# Mutational analysis of a nanobody designed against a Xanthobacter toxin

The target was a type II toxin-antitoxin system RelE/ParE family toxin from Xanthobacter.

Target sequence: MSFRLRATARRNIETIDAYLRAESPAAAVRTASRFLSTFERLSLFPYSGEPSSRPGVRVTAVPGTRYIVTYRVLPTRDVEVIAVIHSAQNRKT

Starting nanobody, numbered sequentially along the chain: QVQLVESGGALVQPGGSLRLSCAASGFLVIFMNMRWYRQAPGKEREWVAGMDPSGRGTSYEDSVKGRFTISRDDARNTVYLQMNSLKPEDTAVYYCNVEDDDDYWGQGTQVTVSS

Backbone model:
Amino acid sequence: MSFRLRATARRNIETIDAYLRAESPAAAVRTASRFLSTFERLSLFPYSGEPSSRPGVRVTAVPGTRYIVTYRVLPTRDVEVIAVIHSAQNRKT
Amino acid sequence: QVQLVESGGALVQPGGSLRLSCAASGFLVIFMNMRWYRQAPGKEREWVAGMDPSGRGTSYEDSVKGRFTISRDDARNTVYLQMNSLKPEDTAVYYCNVEDDDDYWGQGTQVTVSS
Repeated sequence: MSFRLRATARRNIETIDAYLRAESPAAAVRTASRFLSTFERLSLFPYSGEPSSRPGVRVTAVPGTRYIVTYRVLPTRDVEVIAVIHSAQNRKT
Repeated sequence: QVQLVESGGALVQPGGSLRLSCAASGFLVIFMNMRWYRQAPGKEREWVAGMDPSGRGTSYEDSVKGRFTISRDDARNTVYLQMNSLKPEDTAVYYCNVEDDDDYWGQGTQVTVSS
């Protein structure tokens, strides 16, 4: 089982990375590593995130950060990461 | 916009070493399957090495195994190919590649191994 990033998630992550690097390159690397660990966990346990208000879309927090991941489980049991957003920007949908 | 820029290609003697770099923009290499390919004159482009997002899953074409090492620097968003014990048959243009929904390639960097 694997994960893949939708274009929106890639753009979210690039923006977050650029923001963090402006303050601390080390913090940016640590945060990217926590995102990767979360995506790998979802690859092993695709249903570990909570269902969202959108059918087929699940959410999970990224431990050690203020970010959440929205994702779906593909028919192949692979995970598609839809978005990575700050928890303060998470609106019920 | 995804961009890949290879560098580090040079003329070296047999038995020498080079390190190629692939600077990426538009995505973070830590999340992607990154690959090196090479193309010798008059031949098809061939896969050389690959690295998965964990960084633990590296793989190599048989003729380079033990001589070439793929690695990455996540802080610089750059992938490397360390090439040791170079042989004339390693002469090629080397390309960095990422595949997701689309294939993306750099412009390549020329490696020439010759006396």

All structures and outcomes reflect computational predictions rather than laboratory measurements.

## Step 1

The binder received Met32→Phe in CDR1, with Glu99→Lys and Asp101→Glu in CDR3. Only Asp101 had held a steady contact, a salt bridge to target Arg4. With these mutations, the binder was predicted to bind more avidly, and it became the baseline. Phe32 grazed target Leu5 and Arg10, while Lys99 and Glu101 made no lasting contact. The Arg4 bridge therefore appeared dispensable.

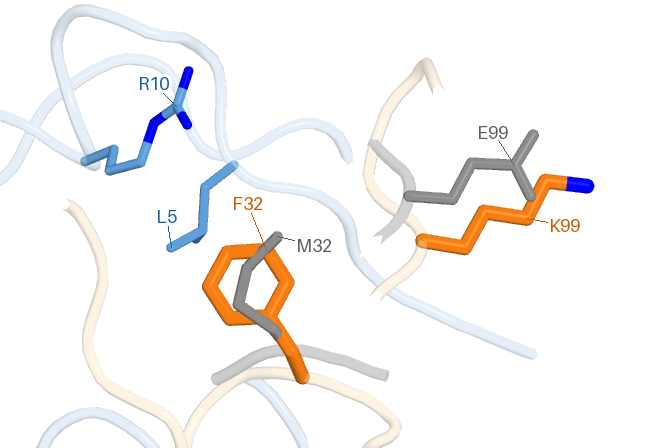
Met32→Phe and Glu99→Lys with target Leu5 and Arg10 (old side chains gray, new orange, target blue). The close-ups each come from a single predicted structure, whose polar contacts are dashed; the text counts only contacts that most of the models share.

## Step 2

Phe31→Trp, Pro53→Val and Asp100→Trp were combined. Phe31 had occupied a hydrophobic patch of target Leu5, Ile13, Ala32, Phe35, Leu36 and Phe39. In CDR2, Pro53 had rested on target Phe3, while Asp100 had paired with target Arg10. Following these changes, predicted binding was far weaker, and the baseline stood. No reliable binding mode emerged, although crowding at the patch and loss of the charge pair were plausible causes.

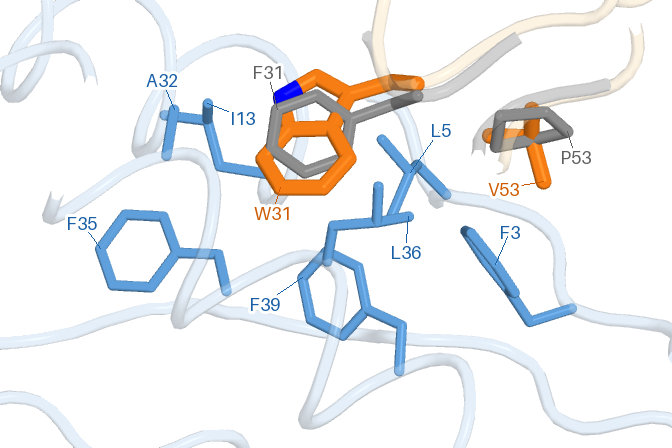
Phe31→Trp and Pro53→Val with target Phe3, Ile13, Leu36 and Phe39.

## Step 3

Ser54→Gly and Gly57→Thr altered CDR2, where Ser54 had brushed target Leu36 and Glu40 and Gly57 had lacked stable contacts. Computationally, this binder compared favorably with the baseline and replaced it. Neither new residue added contacts, but in CDR1 the Gly26 backbone gained hydrogen bonds to target Arg10 and Glu14, and Phe27 met Arg10. The binder may have settled differently.

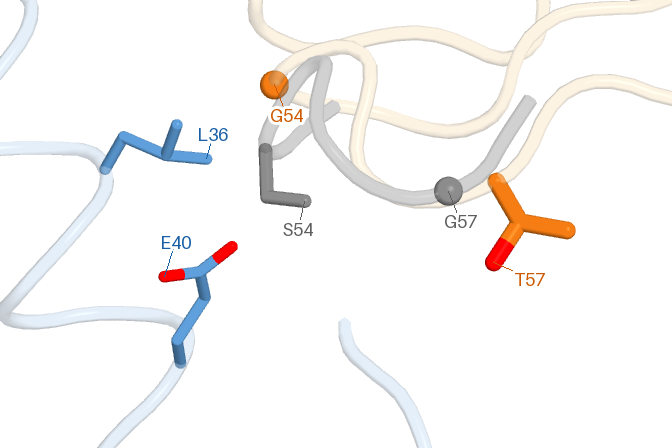
Ser54→Gly and Gly57→Thr with target Leu36 and Glu40.

## Step 4

Leu28→Tyr, Phe31→Leu and Phe32→Met were introduced in CDR1. Leu28 had lain against target Ile13 and Asp17, Phe31 in the hydrophobic patch, and Phe32 against target Leu5 and Arg10. Predicted engagement was greatly reduced, and the mutations were dropped. Without a dependable pose, their effects could not be separated.

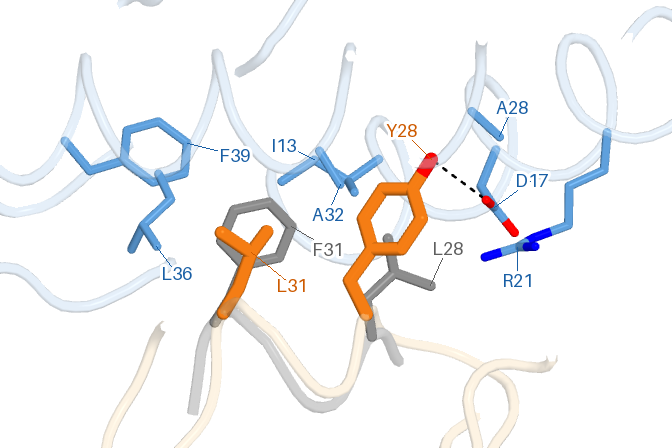
Phe31→Leu and Leu28→Tyr with target Ile13, Asp17, Leu36 and Phe39.

## Step 5

Gly26→Glu and Arg56→Thr accompanied Phe31→Leu at the patch. Gly26 had hydrogen-bonded to target Arg10 and Glu14, and Arg56 in CDR2 had formed a salt bridge with target Glu40. This binder was expected to bind far less avidly and was discarded. Glu26 sat near the like-charged Glu14, Leu31 missed target Ala32 and Phe35, and Thr56 lost Glu40. Each could have contributed.

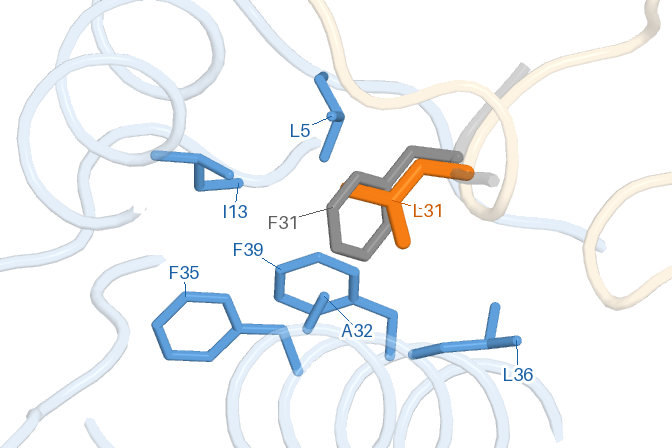
Phe31→Leu with target Leu5, Ile13, Ala32, Phe35, Leu36 and Phe39.

## Step 6

Gly54→Thr enlarged a residue that had only skimmed target Leu36. Following this mutation, modelled binding was weaker, and glycine was retained. Thr54 leaned on target Glu40, while binder Arg56 stopped packing there. A branched side chain may have fitted this part of the loop poorly.

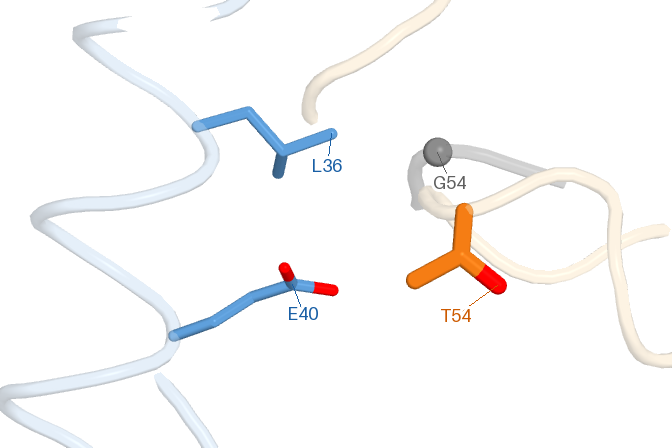
Gly54→Thr with target Leu36 and Glu40.

## Step 7

Gly26→Phe and Phe27→Trp changed residues that had engaged target Arg10 and, for Gly26, Glu14. Computationally, the variant compared unfavorably with the baseline and was set aside. Phe26 lay against Arg10 without the backbone hydrogen bonds, and Trp27 scarcely reached it. Binder Phe32 lost target Leu5 and Pro53 lost target Phe3, suggesting that the bulky pair shifted the binder.

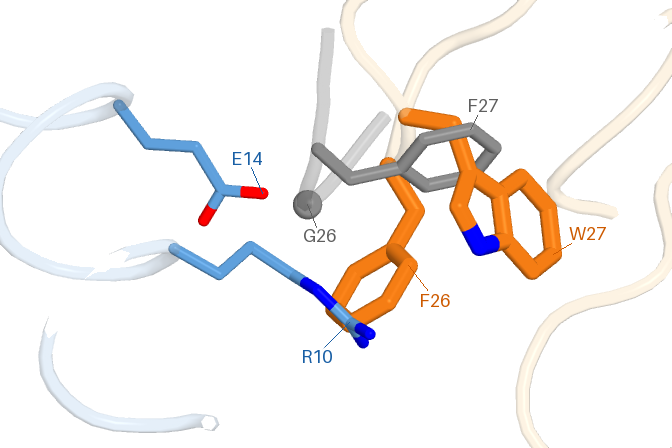
Gly26→Phe and Phe27→Trp with target Arg10 and Glu14.

## Step 8

Leu28→Gly was combined with the reversions Gly54→Ser and Lys99→Glu. Leu28 had covered target Ile13 and Asp17, Gly54 had grazed target Leu36, and Lys99 had lacked steady contacts. Predicted engagement fell sharply, leaving the baseline unchanged. No trustworthy pose was obtained, but removing the leucine side chain was a plausible cause.

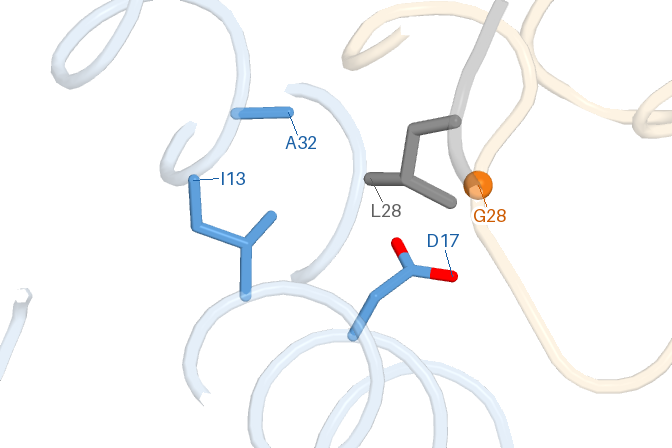
Leu28→Gly with target Ile13, Asp17 and Ala32.

## Step 9

Leu28→Gly and Phe32→Met replaced the side chains lying on target Ile13 and Asp17 and on target Leu5 and Arg10, respectively. With both, the binder was expected to bind far less avidly and was not kept. Neither new residue held a contact. Binder Phe27 reached target Leu5 and Ile13, but Gly26 lost its hydrogen bonds and Phe31 lost Leu5. The rearranged loop apparently could not replace the missing packing.

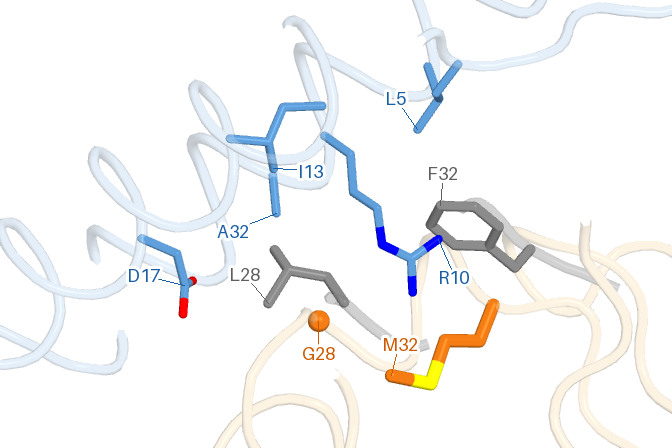
Leu28→Gly and Phe32→Met with target Leu5, Arg10, Ile13 and Asp17.

## Step 10

Phe31→Tyr added a hydroxyl to the ring in the hydrophobic patch. Following this mutation, predicted binding was weaker, and Phe31 stayed. Tyr31 hydrogen-bonded to the backbone of target Ala32 but lost target Leu5, and binder Ile30 left target Leu36. The new bond probably did not offset the disturbed nonpolar fit.

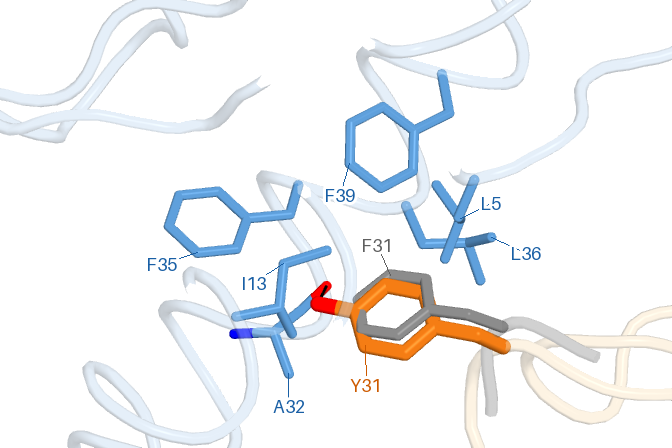
Phe31→Tyr with target Leu5, Ala32, Leu36 and Phe39.

## Step 11

Phe32→Asn and Arg56→Asn replaced the ring against target Leu5 and Arg10 and the charge paired with target Glu40. Computationally, this binder compared very unfavorably with the baseline and was dropped. Asn32 hydrogen-bonded to Arg10, Asn56 hardly reached Glu40, and binder Gly26 and Phe27 lost contacts. Short amides seemed poor substitutes for the packing and salt bridge together.

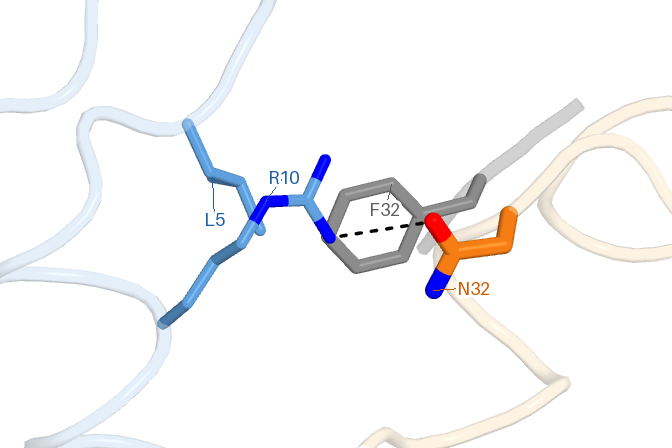
Phe32→Asn with target Leu5 and Arg10.

## Step 12

Phe31→Met and Pro53→Leu changed the residues in the hydrophobic patch and on target Phe3. Predicted engagement was greatly reduced, and the baseline stood. Leu53 still met Phe3, but Met31 missed target Leu5 and Ile13. Incomplete filling of the patch was one likely cause, and losing proline's rigidity another.

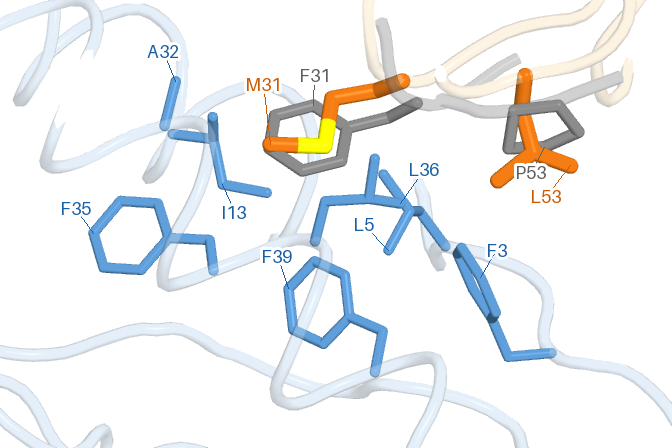
Phe31→Met and Pro53→Leu with target Phe3, Leu5, Ile13 and Phe39.

## Step 13

Asp52→Ser altered a CDR2 residue with no steady target contact. With it, the binder was predicted to bind more avidly and became the baseline. Ser52 also stayed clear of the target, and binder Arg56 packed less against target Glu40. The contacts did not explain the gain.

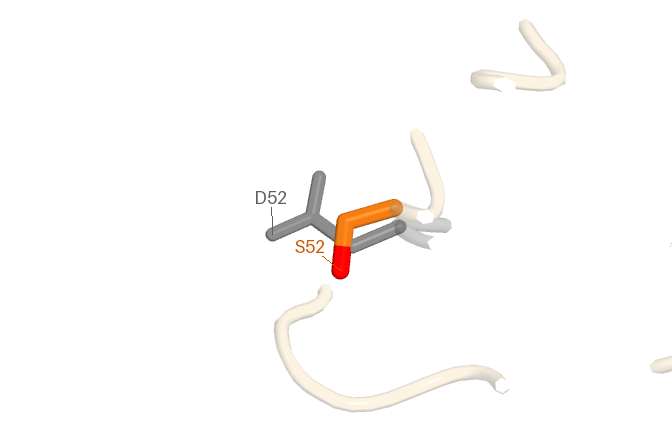
Asp52→Ser, with no target residue close enough to be drawn.

## Step 14

Leu28→Tyr was tested alone, at the position facing target Ile13 and Asp17. Following this mutation, modelled binding was far weaker, and leucine was retained. Tyr28 kept both neighbors, reached target Glu14 and hydrogen-bonded to Asp17, while binder Phe27 left target Arg10. Despite its added contacts, the ring may have been too large to let the loop seat well.

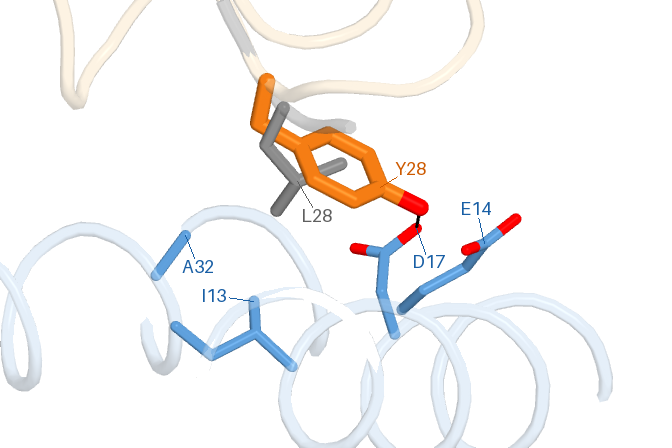
Leu28→Tyr with target Ile13, Glu14 and Asp17.

## Step 15

Gly26→Phe and Phe27→Met were combined with Asp102→Pro in CDR3. Gly26 and Phe27 had both engaged target Arg10 and Glu14, whereas Asp102 had no stable partner. Computationally, the variant compared favorably with the baseline and replaced it. Phe26 and Met27 only brushed Glu14, Pro102 made no steady contact, and binder Ile30 gained target Ala32 as Phe32 lost target Leu5. These contacts offered no clear explanation. Because Phe26 also appeared in step 7, its value may have depended on the accompanying mutations.

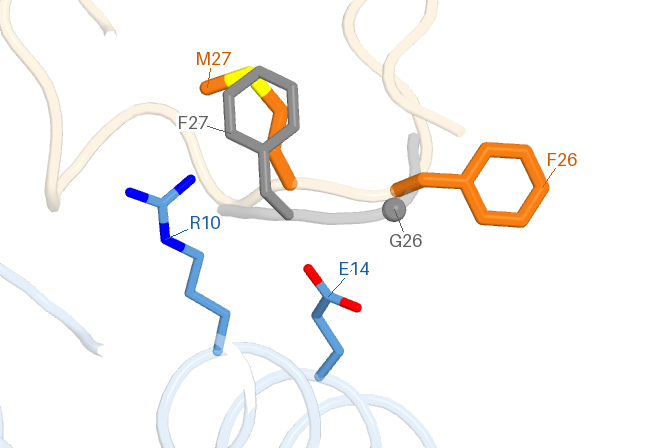
Phe27→Met and Gly26→Phe with target Arg10 and Glu14.

## Step 16

Phe31→Leu was tested alone at the hydrophobic patch. Predicted engagement was reduced, and Phe31 stayed. Leu31 kept target Ile13, Leu36 and Phe39 but missed Leu5, Ala32 and Phe35. The smaller side chain apparently could not span the site.

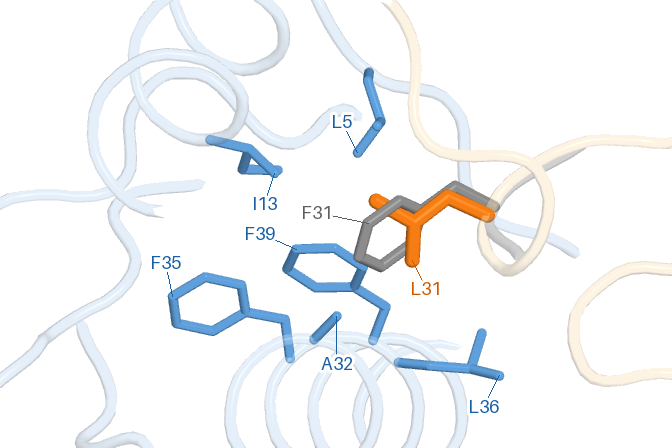
Phe31→Leu with target Leu5, Ile13, Ala32, Phe35, Leu36 and Phe39.

## Step 17

Leu28→Lys, Phe32→Glu and Arg56→His were combined. Leu28 had touched target Ile13 and Asp17, Phe32 target Arg10, and Arg56 target Glu40. This binder was expected to bind less avidly and was not kept. Lys28 formed a salt bridge with Asp17 but left Ile13 and approached the like-charged target Arg21. Glu32 paired with Arg10, and His56 hydrogen-bonded to Glu40. The new charge pairs probably did not repay the lost packing and the Arg56 salt bridge.

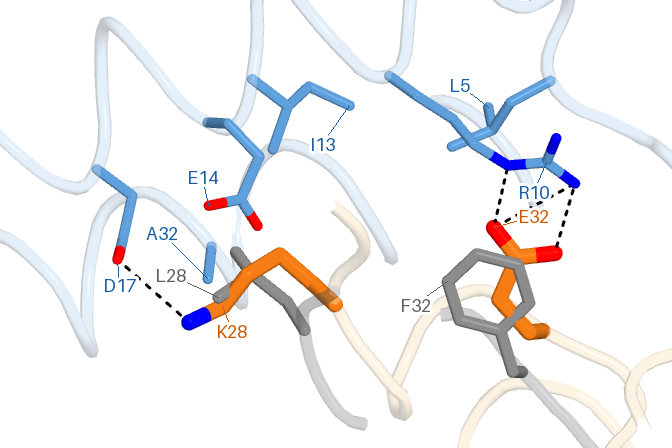
Leu28→Lys and Phe32→Glu with target Arg10, Ile13 and Asp17.

## Final design and target preferences

The best design came from step 15 and carried Gly26→Phe, Phe27→Met, Met32→Phe, Asp52→Ser, Ser54→Gly, Gly57→Thr, Glu99→Lys, Asp101→Glu and Asp102→Pro. It was predicted to bind far better than the starting nanobody, with a confidently modelled interface.

Final sequence: QVQLVESGGALVQPGGSLRLSCAASFMLVIFFNMRWYRQAPGKEREWVAGMSPGGRTTSYEDSVKGRFTISRDDARNTVYLQMNSLKPEDTAVYYCNVKDEPDYWGQGTQVTVSS

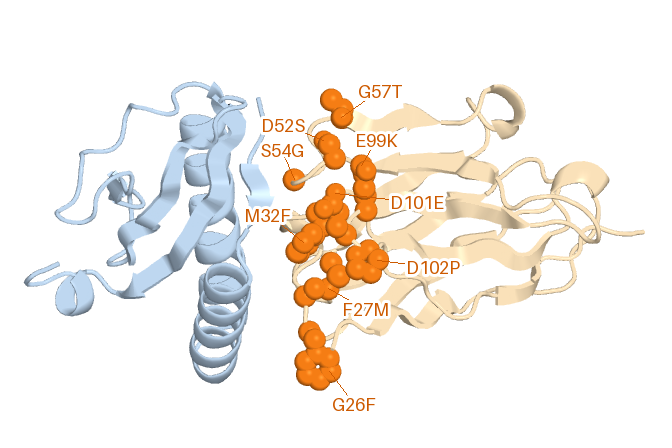
The final complex, with the target pale blue, the binder pale orange and side chains differing from the start as orange spheres.

The predictions favored a nonpolar CDR1 core. Binder position 31 called for phenylalanine spanning target Leu5, Ile13, Ala32, Phe35, Leu36 and Phe39. Position 28 called for leucine against target Ile13 and Asp17. Ile30 supported the core at target Ala32, Ser33 and Leu36, and Phe32 at target Arg10.

Around it, the favored design kept Pro53 on target Phe3, salt bridges from Arg56 to target Glu40 and from Asp100 to target Arg10, and backbone hydrogen bonds from framework Asp74 and Ala75 to target Arg21. None of these was tested in isolation. Serine was preferred to aspartate at binder position 52, and glycine to threonine at 54.

The predictions argued against leucine or tyrosine at 31, tyrosine at 28, and combinations that traded core packing for hydrogen bonds or charge pairs. Gains came from changes at or beyond the edge of the interface, with Leu28 and Phe31 left intact.